Designing a nanobody against a SWIM-type domain-containing protein

This site on a SWIM-type domain-containing protein mixes exposed aromatic and aliphatic side chains with charged residues and open backbone groups. A nanobody has to cover the greasy parts without burying polar atoms unpaired.

Target: MNKDLDRIQSIVSEKRVKLHVFKPTQRKIWTVVGKGQEHWIDPDSNYCSCPGFYFGKLIGKTICYHLESAHLARHQNQVEEIVFSDDEFSDFLSGLIDDL

Starting nanobody: QVQLVESGGGSVQAGGSLRLSCAASGNTSSIAVRGWFRQGPGKEREGVASIDLREDYAYYTDSVKGRFTISQDNAKNTIYLQMNSLKPEDTAMYFCAGLEVLGRRLGPRDGKLYWGRGTQVTVSS

Computed backbone of the complex, before any changes:
Amino acid sequence: MNKDLDRIQSIVSEKRVKLHVFKPTQRKIWTVVGKGQEHWIDPDSNYCSCPGFYFGKLIGKTICYHLESAHLARHQNQVEEIVFSDDEFSDFLSGLIDDL
Amino acid sequence: QVQLVESGGGSVQAGGSLRLSCAASGNTSSIAVRGWFRQGPGKEREGVASIDLREDYAYYTDSVKGRFTISQDNAKNTIYLQMNSLKPEDTAMYFCAGLEVLGRRLGPRDGKLYWGRGTQVTVSS
């Protein structure tokens, strides 16, 4: 049974891959809502802030299911875009970091 | 301090099964990922499987995918490695590891690995 694919498809269909766009500068921050936590990702450089991504490098893997979900969501145009003003960027970033 | 203790190793014929356990004690609340590594005779230590404890999501190397299953029992602070369809090349000392992730979510991150002493698995043809 491919439980990995089921979880990835659920993340995509539930719009848990999010692109935050800050205007007018057009700064972009990607996140994926995992199981109980939101993780910062960079799908272009294949980076995820989750501990599983970090440990995965130790066992020879360079991708986590959050990143796979982001790639699928982009391919299927299922990314939830959320628009902010640039004035909100500092507070947004602080909230993302402080969730650690 | 985190202490990891493996158990469940032993000898088995090819095609058989074994289940390894790794119990954790101490301040384990900061351990985010746990996993299994192995070292066979004359070989370097290699990763086998890992589980992200909070995501409850497992990763496997290609050589064991479909044969091995990693799982957790949160109440017992224990992870397991169910090893089915064992082959002689699976013969190794199996080590469990726990990763405490340090630093910020943004920017460079660091980690501290905790290791068990290992448990021997021997698969005879």

All structures and binding outcomes here are computed, not measured. Numbering is sequential along each chain, with no antibody scheme, and every substitution is in the binder.

1. D52I/L106F changes a CDR2 aspartate that hydrogen-bonds to the backbone of target G52 and a CDR3 leucine lying against target W40 and I97. The variant is predicted to bind worse than the start. It has no reliable placement; the loss of a polar partner may matter, but the substitutions cannot be separated.

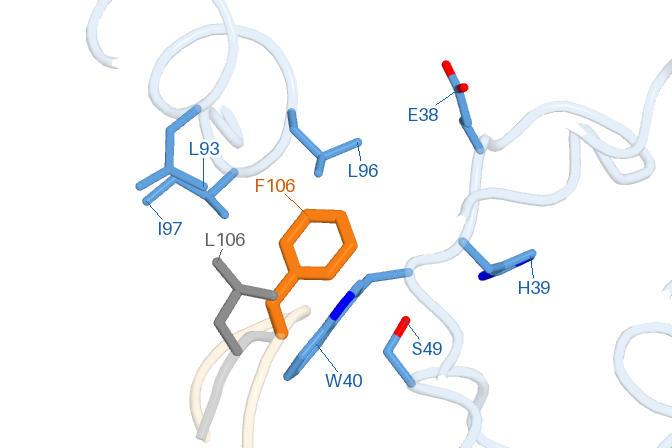
L106F, with the old side chain gray, the new one orange, and target residues including W40, L96 and I97 blue. The close-ups each come from a single predicted structure, whose polar contacts are dashed; only those that persist from model to model count as bonds in the text.

2. Y57F alters a CDR2 tyrosine that rests on target D4, R7 and Y65 and hydrogen-bonds to D4. Computed binding goes down. The pose becomes uncertain, and since only the hydroxyl is removed, that group probably suits these charged surroundings.

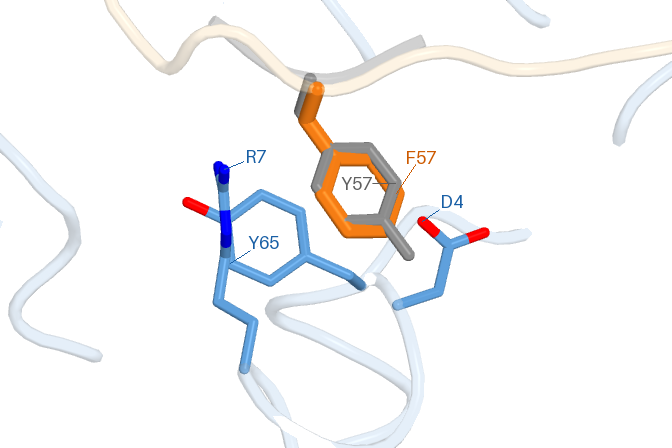
Y57F beside target D4, R7 and Y65.

3. Y59R replaces a CDR2 ring touching target C64. Predicted binding is about the same, so the start remains the running best. Arginine reaches target K61 and hydrogen-bonds to the I63 backbone. These gains may be cancelled elsewhere: binder F37 leaves target I59, and binder D52 and E55 lose their bonds to the target backbone.

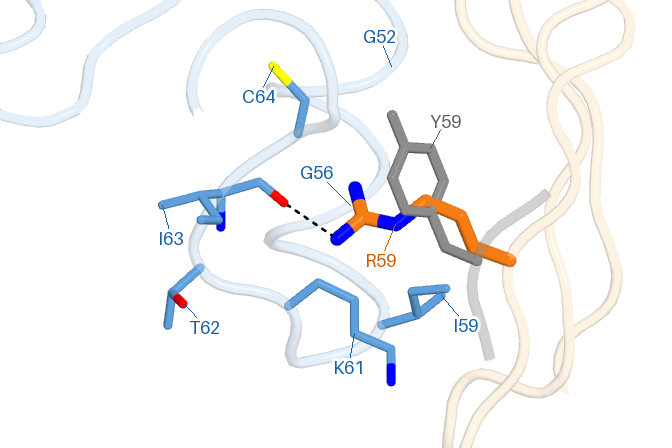
Y59R near target K61, I63 and C64.

4. D56S/V101G changes a CDR2 residue whose backbone bonds to target R7 and a CDR3 valine against target P51. The predicted effect is negative. No dependable pose emerges; glycine might loosen the loop, though either substitution could be responsible.

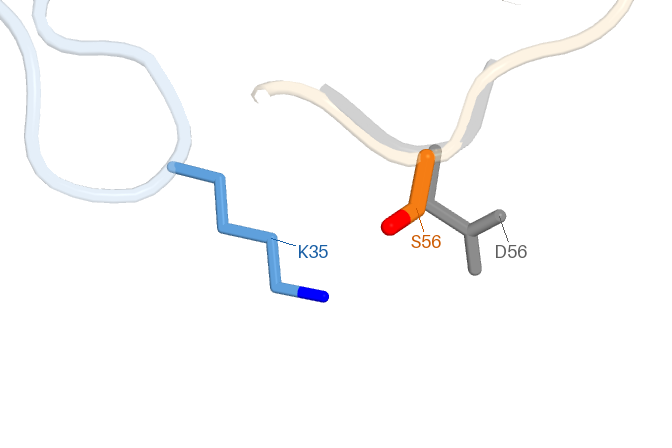
D56S with target K35.

5. G107S adds a side chain where CDR3 only grazes target Y47. This design is less likely to bind, by the model. Its placement is unresolved, and such a faint original contact does not explain the drop.

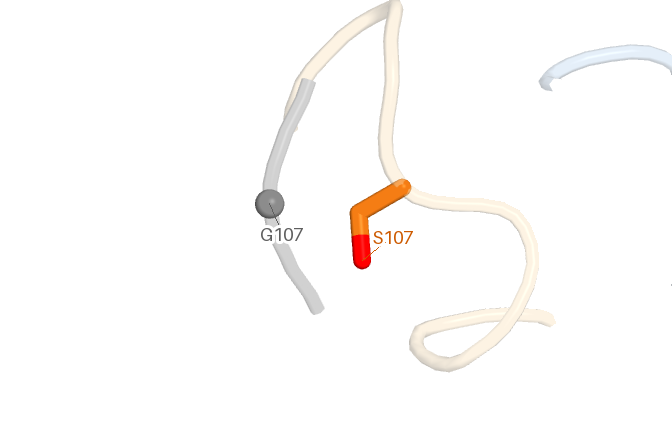
G107S laid onto the earlier design's pose, with no target residue close enough to draw.

6. L99I/R109A alters two CDR3 residues: a leucine against target Y54 and F55, and an arginine bonded to the backbone of target S49. Computed binding falls. The model cannot settle on a complex. Branching nearer the backbone could fit the rings poorly, or the arginine's bond could be missed.

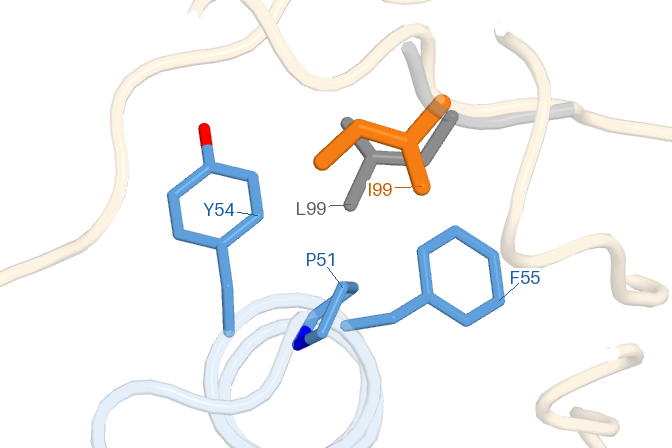
L99I near target P51, Y54 and F55.

7. E55F/L99F replaces that same leucine and a CDR2 glutamate hydrogen-bonded to target H39, Y65 and the K35 backbone. The pair is predicted to bind worse. No trustworthy contacts result. Phenylalanine cannot supply a carboxylate's hydrogen bonds, a plausible cause, although crowding at binder position 99 is also possible.

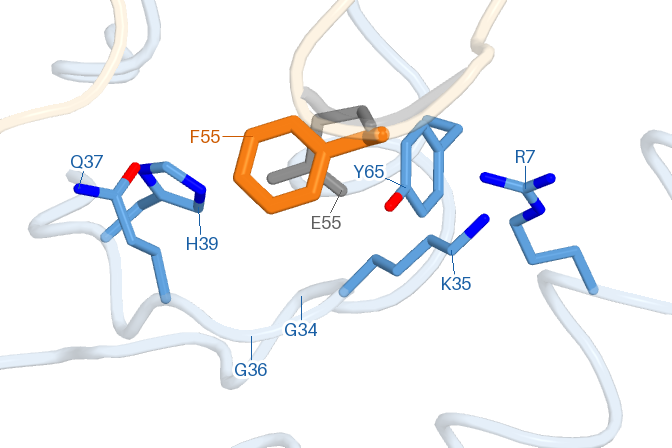
E55F laid onto the earlier design's pose, near target R7, K35, H39 and Y65.

8. S50P/Y59H changes CDR2 residues touching target F55 and C64, respectively. The predicted effect is negative, leaving the start in place. The pose is ill-defined; proline may disturb the binder's strand, but histidine is not tested alone.

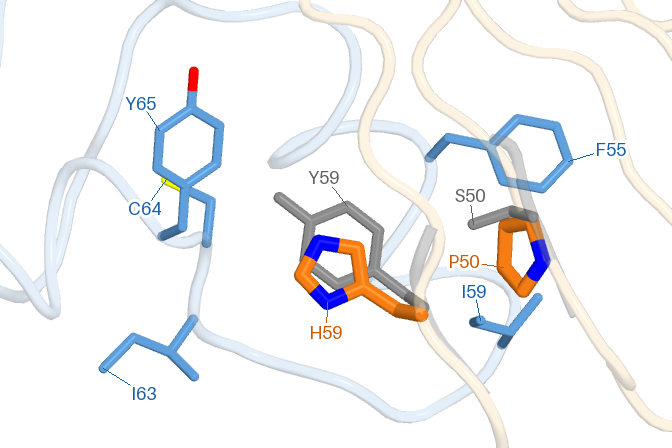
S50P/Y59H laid onto the earlier design's pose, near target F55, I59 and C64.

9. R34M replaces a CDR1 arginine at the fringe of target F55. Computed binding goes up, and this becomes the running best. Methionine makes equally marginal contact, so the contacts do not explain the gain. Removing a charge beside a hydrophobic patch may help.

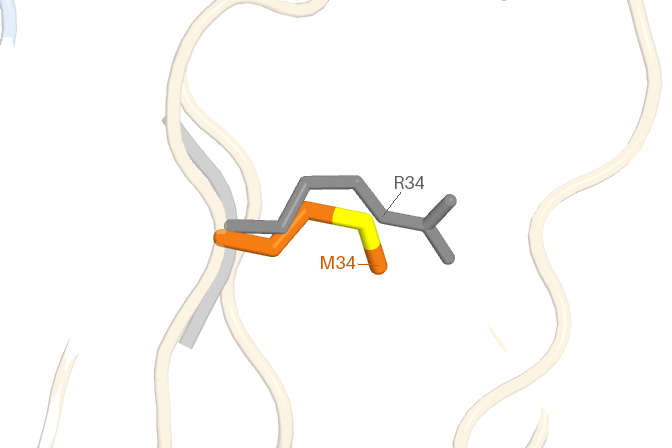
R34M, with no target residue near enough to draw.

10. Y57V puts a short, branched side chain where tyrosine lies across target D4, R7 and Y65. The variant is predicted to bind far worse. It finds no convincing pose, probably because valine cannot span the surface the ring covers.

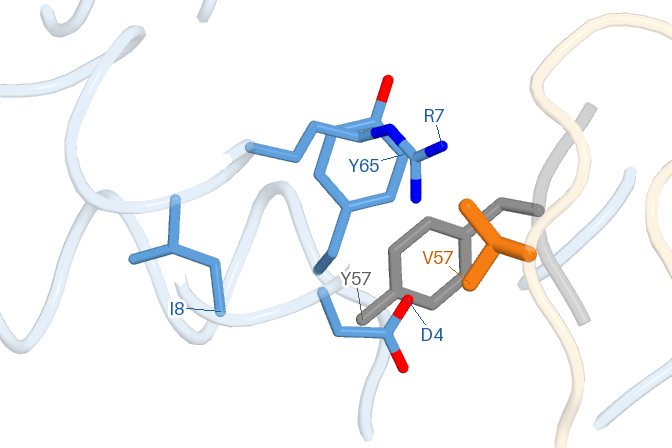
Y57V among target D4, R7, I8 and Y65.

11. G103S/D110N changes two CDR3 residues with no consistent target contact. By the model, binding is less likely. Neither new residue engages the target, so any cause is presumably indirect, perhaps loop shape or charge.

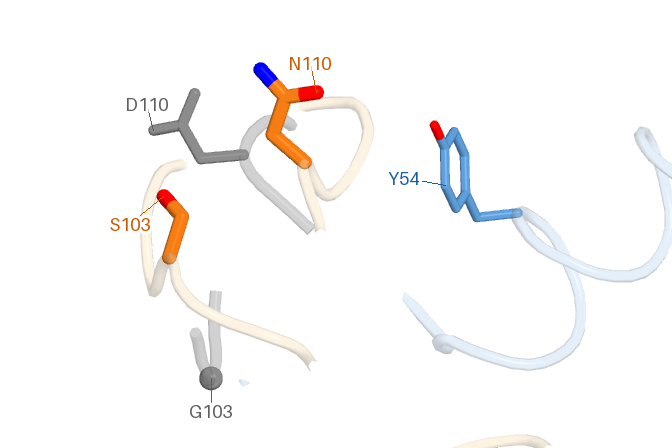
G103S/D110N and target Y54, with the old binder laid onto the new pose.

12. A32G removes a CDR1 methyl group resting on target P51. Computed binding drops sharply. The complex is no longer reliably placed, suggesting that this small contact, or alanine's restraint on the backbone, matters a great deal.

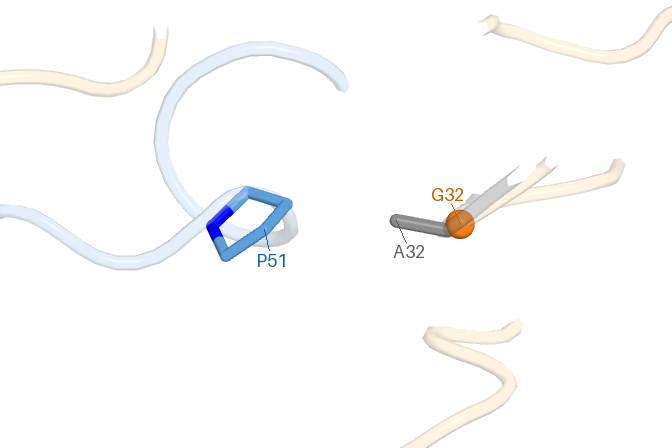
A32G beside target P51.

13. V33A/G107T shrinks a CDR1 valine against target P51 and F55 and enlarges the glycine skimming target Y47. The predicted effect is positive, and both are carried forward. Alanine still meets target F55, while threonine remains peripheral. Binder S50 gains target I59, although binder D62 loses its salt bridge to target K61 and binder V101 leaves target P51. The smaller residue may let the surfaces reseat, but neither substitution is isolated.

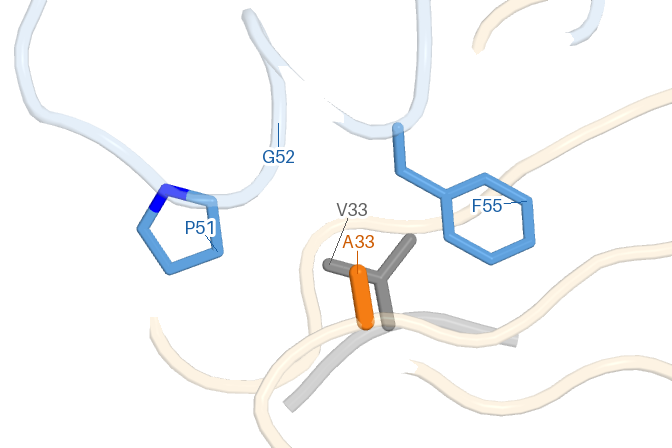
V33A near target P51, G52 and F55.

14. S50D introduces a carboxylate where serine now touches target F55 and I59. The design is far less likely to bind, by the model. No clear pose remains, consistent with the cost of stripping water from a charge against nonpolar side chains.

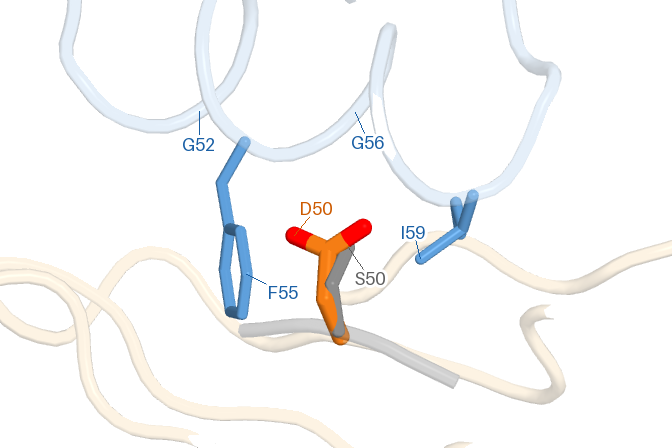
S50D near target G52, F55, G56 and I59.

15. L106F/L113S replaces two CDR3 leucines. The first touches target W40 and bonds through its backbone to target Y47; the second covers target F55 and L58. Computed binding goes down steeply. Phenylalanine meets target W40 and L96, but serine makes no lasting contact. Uncovering the hydrophobic patch is the likelier cause, and added contacts from binder Y59 and R105 apparently do not compensate.

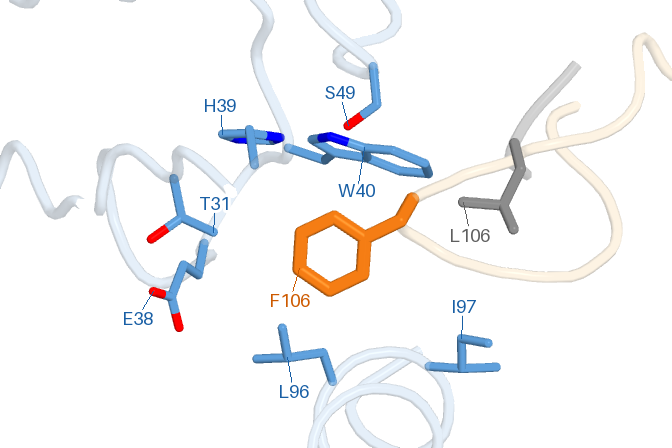
L106F near target W40, L96 and I97, with the old binder laid onto the new pose.

16. L102Y/L106V changes a CDR3 leucine without stable contacts and the leucine at target W40 and Y47. This pair is predicted to bind better and joins the running best. Tyrosine has no regular partner, while valine lies against target P51 and Y54 and forms a backbone-to-backbone hydrogen bond with target S49. Binder R54 and V101 also reach target P51. A repositioned loop may explain the gain, with either substitution contributing.

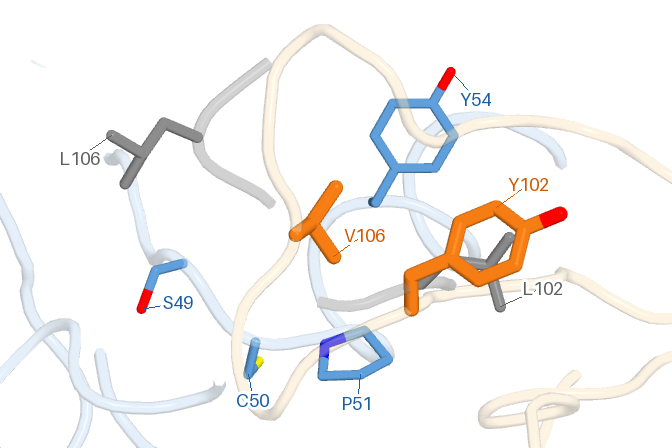
L102Y/L106V with target S49, P51 and Y54, the old binder laid onto the new pose.

17. Y57S/Y59F removes the ring over target D4, R7 and Y65, plus the hydroxyl of a tyrosine that touches target C64 and bonds to the Y65 backbone. The predicted effect is strongly negative. Placement is unreliable. Earlier rounds point toward binder position 57, though the other hydroxyl may count too.

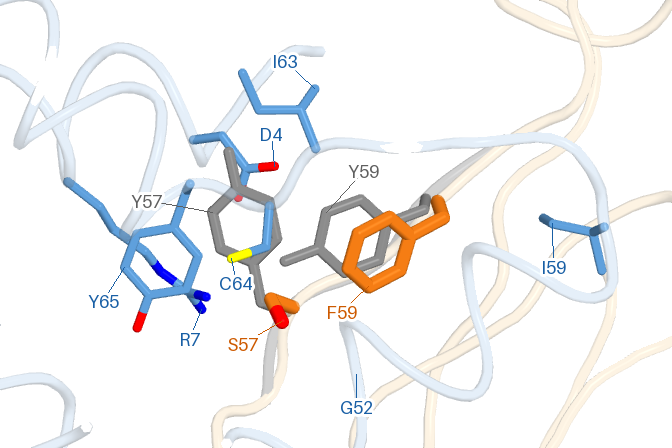
Y57S/Y59F near target D4, R7, C64 and Y65.

18. R54K keeps the charge of a CDR2 arginine lying against target P51. Computed binding declines. Lysine only brushes target K35 and Q37, binder V101 leaves target P51, and binder V106 loses its bond to target S49. Arginine's reach and flat tip seem to offer something that charge alone does not.

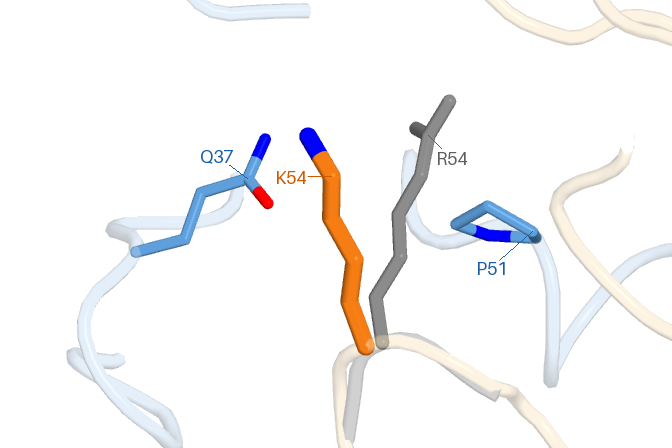
R54K with target Q37 and P51.

19. D110N/G111A neutralizes one CDR3 residue and adds a methyl to the next, both in glancing contact with target Y54. The result is more likely to bind, by the model, and both are kept. Asparagine has no persistent contact and alanine stays marginal. Binder D52 gains target P51 as binder V101 loses it, and binder R105 gains target I97. Alanine may stiffen the loop, but D110N's other appearance, in round 11, has a different partner and background, so credit remains open.

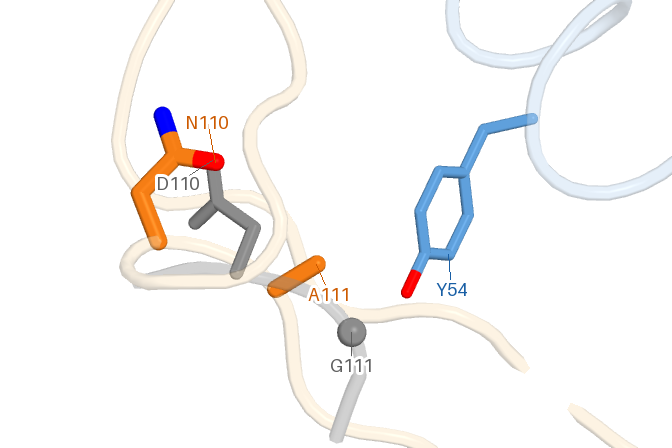
D110N/G111A beside target Y54.

The overall best is the round 19 design, V33A/R34M/L102Y/L106V/G107T/D110N/G111A. It is predicted to bind far better than the start, with a confidently modelled interface.

Final nanobody: QVQLVESGGGSVQAGGSLRLSCAASGNTSSIAAMGWFRQGPGKEREGVASIDLREDYAYYTDSVKGRFTISQDNAKNTIYLQMNSLKPEDTAMYFCAGLEVYGRRVTPRNAKLYWGRGTQVTVSS

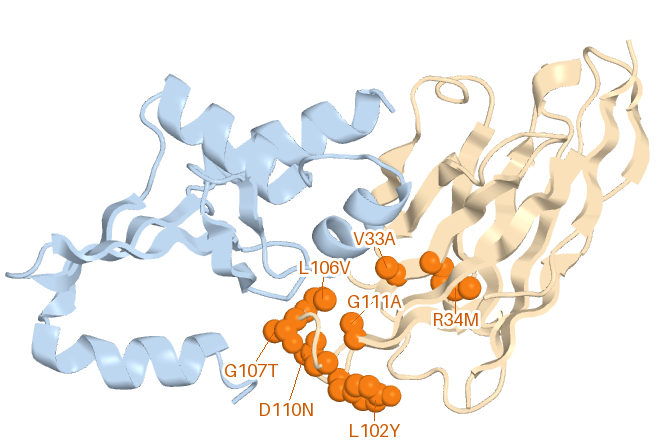
The final complex, with the target pale blue, the binder pale orange and side chains that differ from the start as orange spheres.

The predictions favor compact, mostly nonpolar coverage of target P51, Y54, F55, L58 and I59. Binder A32, A33 and S50 supply small side chains, while F37, L99, V106 and L113 supply larger hydrophobic ones. Nearby, methionine is preferred to arginine at binder position 34, and arginine to lysine at 54.

Around that patch, the favored design keeps its polar partners. Binder D52 bonds to the backbone of target G52, binder E55 to target K35, H39, Y65 and H66, and binder R105 pairs with target D99. Tyrosine is preferred at binder position 57 over every replacement tried, whereas position 59 tolerates arginine.

The predictions argue most clearly against a negative charge at binder position 50, glycine at 32 and trimming Y57. Replacing binder D52, E55, L99 or L113 also looks unfavorable, though that evidence comes only from paired substitutions.